Scientist: The target is the bacterial putative septation protein SpoVG, and the binder is an antibody Fv.

Target sequence: MEITDVRIYLRDNEKLKAFVTVTFDDDFVVRGMKVIDGNKGRFVAMPSRRRNDGTFQDIAHPINNDMREYIEEKVFKAYDEAVEKRKEELESETAAGPTAAEDAEEEEETEGIEETE

Starting design: VH: QVQLQQSGPRLVRPSQTLSLTCAISGDSISSSGYLWSWIRQSPSRGLEWLGRTFVDMGDFNDYAVSVKSRITVNPDTSRNQFTLQLNSVTPEDTALYYCARRIEFTDPLDIWGQGTLVTVSS VL: QSALTQPASVSGSPGQSITISCTGTSSDIENTKYFSWYQQHPDKAPKVLLYEVSKRASGVSSRFSGSKSGNTASLTISGLQAEDQADYHCSSESYNIYIVFGGGTKLTVL

Where is the site?

Colleague: It spans several target strands, an adjoining loop and a helix, though the starting design has no reliably predicted placement. Every structure and binding outcome here comes from computation rather than experiment. Residues are numbered sequentially along each chain.

Scientist: Does light-chain E93V, in CDR-L3, favour binding or disfavour it?

Colleague: It is predicted to favour it, and this becomes the working design. The antibody now takes a defined pose, yet the valine makes no consistent contact with the target. Removing a negative charge may help, but the contacts don't explain the gain.

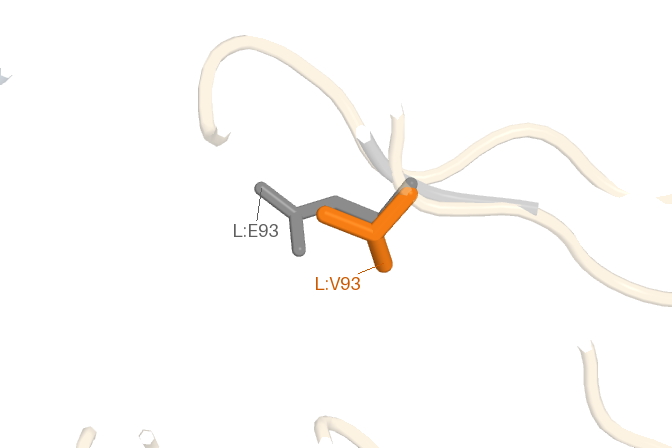
Light-chain E93V with the old binder laid onto the new pose; close-ups show the old side chain gray, the new orange and target residues blue, though none is near enough here. Each close-up shows one of several predicted models, with close polar atoms joined by dashes; only those that persist from model to model count as bonds in the text.

Scientist: Is light-chain Y98R, in the same loop, predicted to improve on the working design?

Colleague: No, they are roughly equal, so tyrosine stays. It rests against target R86 and E89. Arginine forms a salt bridge with E89 but brings its positive charge near R86, and the heavy-chain K68 salt bridge to target D12 disappears. These effects may cancel.

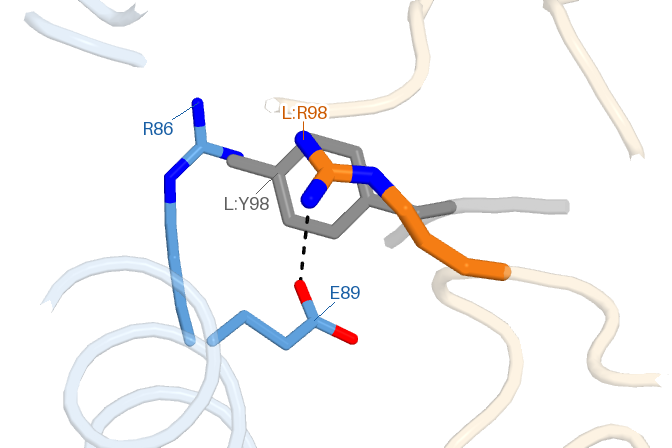
Light-chain Y98R beside target R86 and E89.

Scientist: How does light-chain I97F, also in CDR-L3, look for binding?

Colleague: Promising: predicted binding improves, and the mutation is kept. Isoleucine lies against target A82, whereas phenylalanine, in a shifted pose, meets target R7 and Y9, both good partners for an aromatic ring. Heavy-chain R52 now contacts Y9 too, heavy-chain D62 forms a salt bridge with target R11, and light-chain V93 gains a backbone hydrogen bond to target K85. Together these apparently outweigh losses such as the salt bridge from light-chain D28 to target K85.

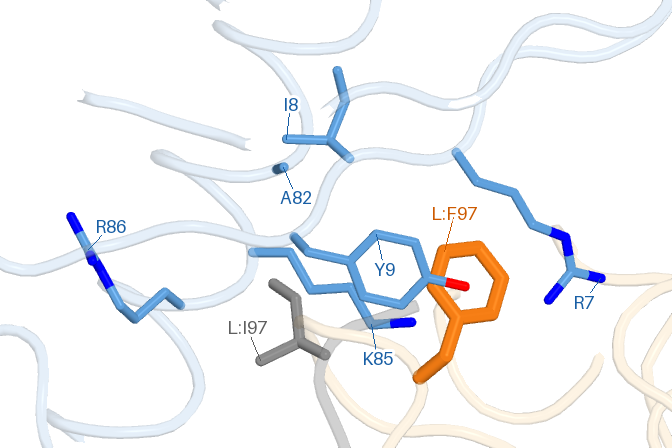
Light-chain I97F with target R7, Y9, A82 and K85.

Scientist: Does neighbouring light-chain N96L make the binder stickier?

Colleague: No, it is predicted to be far less sticky, so asparagine stays. Asparagine fits against target Y9 and L10 and hydrogen-bonds to the L10 backbone. Leucine is similar in size but lacks the amide, and only grazes L10. The pose moves, breaking hydrogen bonds to target K85 and E89. The amide probably helps anchor the loop.

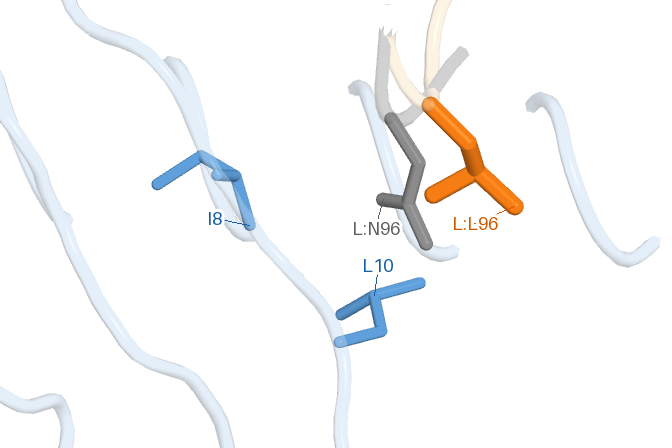
Light-chain N96L near target I8 and L10, with the old binder laid onto the new pose.

Scientist: What's the likely effect of heavy-chain F105E, in CDR-H3?

Colleague: No real change is predicted, and phenylalanine remains. Its ring covers target R7, T21 and V29, while glutamate just brushes R7 and V29. As the pose shifts, heavy-chain E104 gains a hydrogen bond to target T21, but those to target K85 and E89 are lost. The contacts don't fully explain this tolerance.

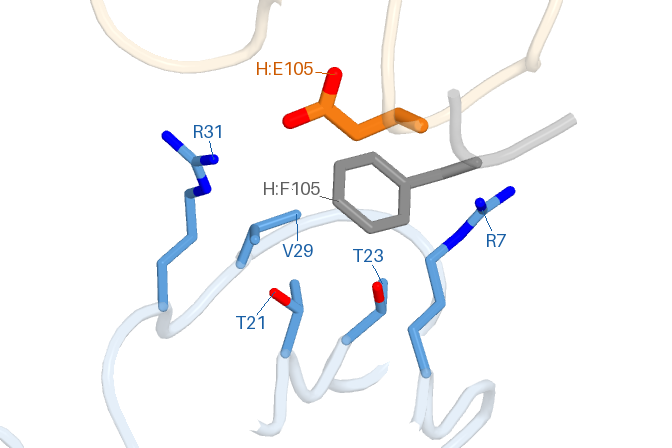
Heavy-chain F105E among target R7, T21 and V29.

Scientist: Can heavy-chain F105H be regarded as beneficial?

Colleague: No, it is computed to be inconsequential, so the working design stands. Histidine makes a backbone hydrogen bond to target R7 in place of phenylalanine's packing, and the altered pose separates light-chain S94 from target E89. The phenyl ring seems dispensable here.

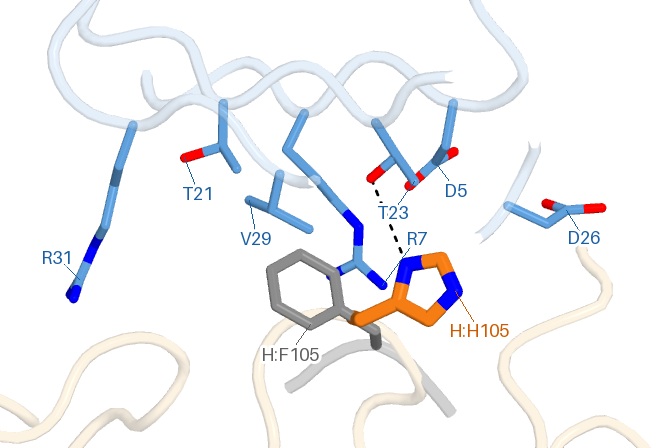
Heavy-chain F105H with target D5, R7, T21 and V29.

Scientist: Does light-chain V93G favour binding or disfavour it?

Colleague: Disfavours it, by the prediction, so valine is retained. The backbone hydrogen bond to target K85 goes and the antibody moves, losing heavy-chain contacts with target Y9, R11 and F19 while gaining salt bridges to target K85 and D26. Glycine could also bond through its backbone, so its flexibility may be the problem.

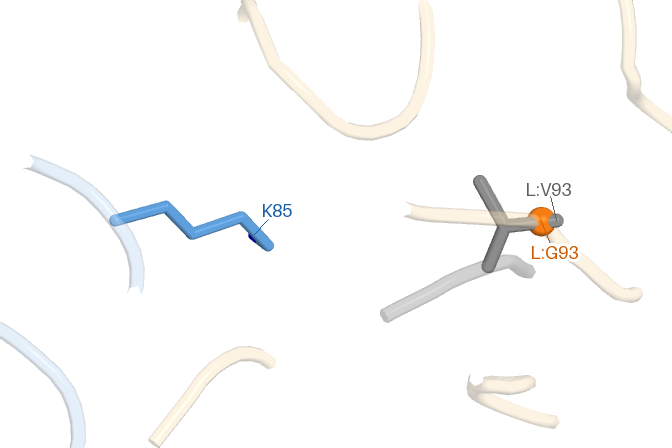
Light-chain V93G near target K85.

Scientist: Is light-chain Y95W, in CDR-L3, predicted to be an improvement?

Colleague: No, a large step backward, and it is dropped. Tyrosine lies along target K85, R86 and E89 in the helix, with a backbone hydrogen bond to E89. Tryptophan keeps that packing and reaches target L10, but loses the bond. Its bulk may force the accompanying shift, which costs hydrogen bonds to target R7 and K85.

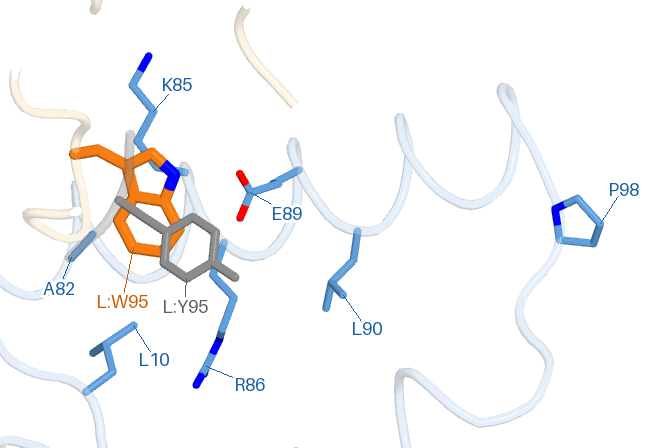
Light-chain Y95W with target L10, K85, R86 and E89.

Scientist: How does light-chain F97V look?

Colleague: Poor; predicted binding deteriorates sharply, so phenylalanine stays. Valine gives up the packing against target R7 and Y9 and scarcely reaches target I8. The pose changes, and light-chain N96 loses its hold on target Y9 and the L10 backbone. A short, branched side chain seems unable to fill this space.

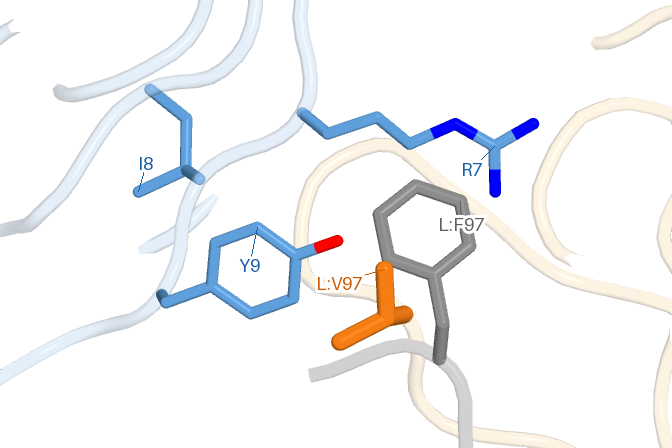
Light-chain F97V beside target R7, I8 and Y9.

Scientist: Does light-chain D28V, in CDR-L1, make the binder stickier?

Colleague: Yes, stickier as modelled, and this becomes the working design. Aspartate sits near the similarly negative target E89, whereas neutral valine only skims target K85 and E89. In the adjusted pose, light-chain S27 hydrogen-bonds to both and packs against E89, while light-chain V93 gives up its bond to target K85. Relieving the repulsion probably lets CDR-L1 settle against the helix.

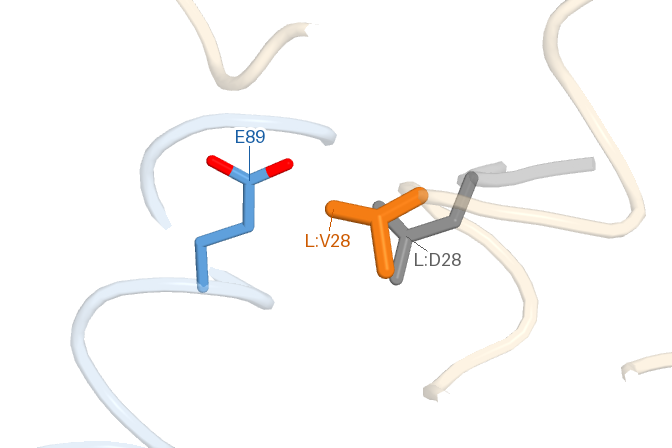
Light-chain D28V near target E89.

Scientist: What's the likely effect of light-chain F97M?

Colleague: A loss in predicted binding, so it isn't kept. Methionine touches target R7 and Y9 just as phenylalanine does, so the contacts alone don't explain it. A flexible chain may match those flat groups less well than a rigid ring.

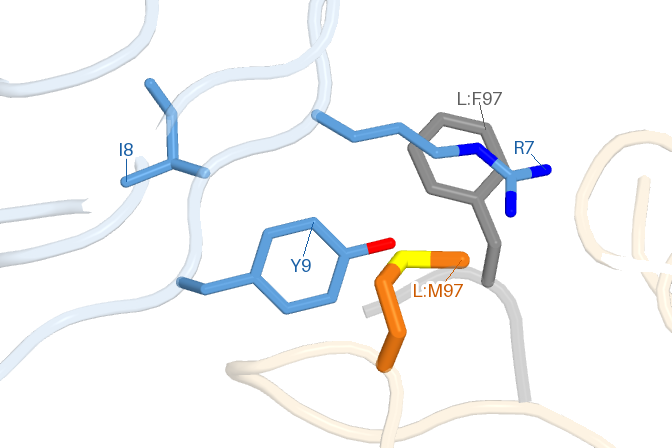
Light-chain F97M beside target R7, I8 and Y9.

Scientist: Can light-chain Y95G be regarded as beneficial?

Colleague: No, it is predicted to be severely detrimental, and tyrosine stays. Glycine preserves the backbone hydrogen bond to target E89 but loses the packing along target K85, R86, E89 and L90. The pose shifts, and light-chain S27 lets go of the helix. The backbone bond alone appears insufficient.

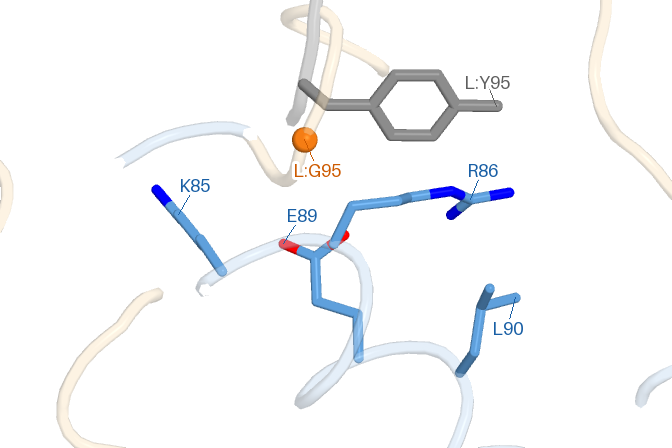
Light-chain Y95G with target K85, R86, E89 and L90.

Scientist: Does heavy-chain R52N, in CDR-H2, favour binding or disfavour it?

Colleague: It strongly disfavours predicted binding, so arginine remains. Arginine lies against target Y9, while the shorter asparagine finds no lasting contact. Arginine's reach, and perhaps the attraction between its positive charge and the aromatic ring, could account for the difference.

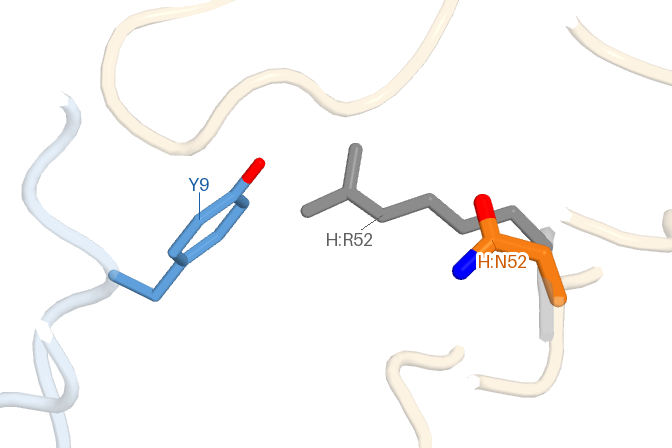
Heavy-chain R52N near target Y9.

Scientist: Is light-chain N96G predicted to improve on the working design?

Colleague: No, it is a long step backward and is set aside. Glycine only grazes target I8 and Y9, without asparagine's packing or its bond to the target L10 backbone. As the pose moves, heavy-chain F105 also stops packing against target R7. As with leucine, the missing amide is a plausible cause.

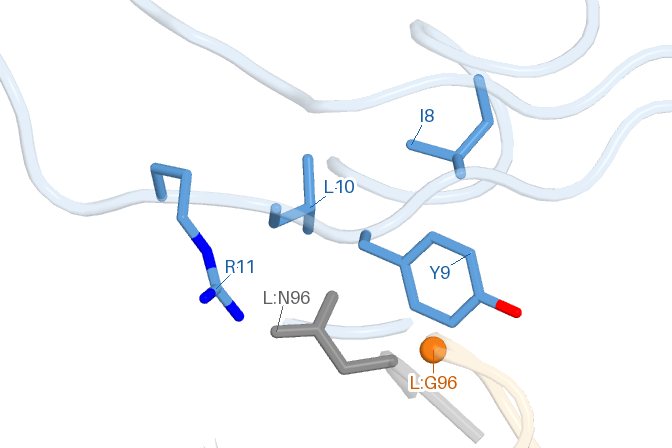
Light-chain N96G with target I8, Y9, L10 and R11.

Scientist: How does light-chain F97N look for binding?

Colleague: Very poor; computed binding falls steeply, and phenylalanine is retained. In a shifted pose, asparagine still meets target Y9 and adds a hydrogen bond to the target I8 backbone, but no longer packs against target R7. The new bond apparently cannot replace the ring's broad surface.

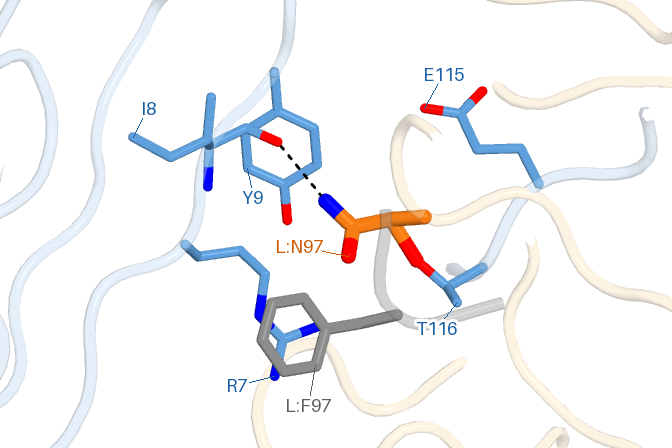
Light-chain F97N beside target R7, I8 and Y9.

Scientist: Which design is best overall?

Colleague: The one carrying light-chain E93V, I97F and D28V. Its predicted binding is far better than the starting design's, and its interface is confidently modelled.

Final design: VH: QVQLQQSGPRLVRPSQTLSLTCAISGDSISSSGYLWSWIRQSPSRGLEWLGRTFVDMGDFNDYAVSVKSRITVNPDTSRNQFTLQLNSVTPEDTALYYCARRIEFTDPLDIWGQGTLVTVSS VL: QSALTQPASVSGSPGQSITISCTGTSSVIENTKYFSWYQQHPDKAPKVLLYEVSKRASGVSSRFSGSKSGNTASLTISGLQAEDQADYHCSSVSYNFYIVFGGGTKLTVL

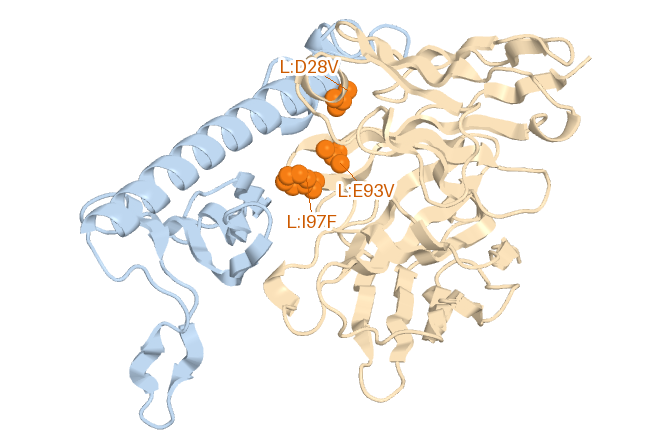
The final complex, with the target pale blue, the binder pale orange and side chains that differ from the start as orange spheres.

Scientist: So what does this target want from a binder?

Colleague: On the strands, the predictions favour an aromatic ring at light-chain 97 against target R7 and Y9, arginine at heavy-chain 52 against Y9, and asparagine at light-chain 96 bonding to the target L10 backbone. Along the helix, they favour tyrosine at light-chain 95, where both tryptophan and glycine fare much worse. Heavy-chain D62, E104 and D107 form modelled salt bridges with target R11, R31 and R7 respectively, though no mutation tests them.

Beside these contacts, the predictions prefer valine at light-chain 28 and 93, while heavy-chain 105 and light-chain 98 tolerate the substitutions tried. They argue against acidic residues at light-chain 28 and 93, glycine at light-chain 93, 95 or 96, and trading the ring at light-chain 97 for a smaller or more flexible side chain.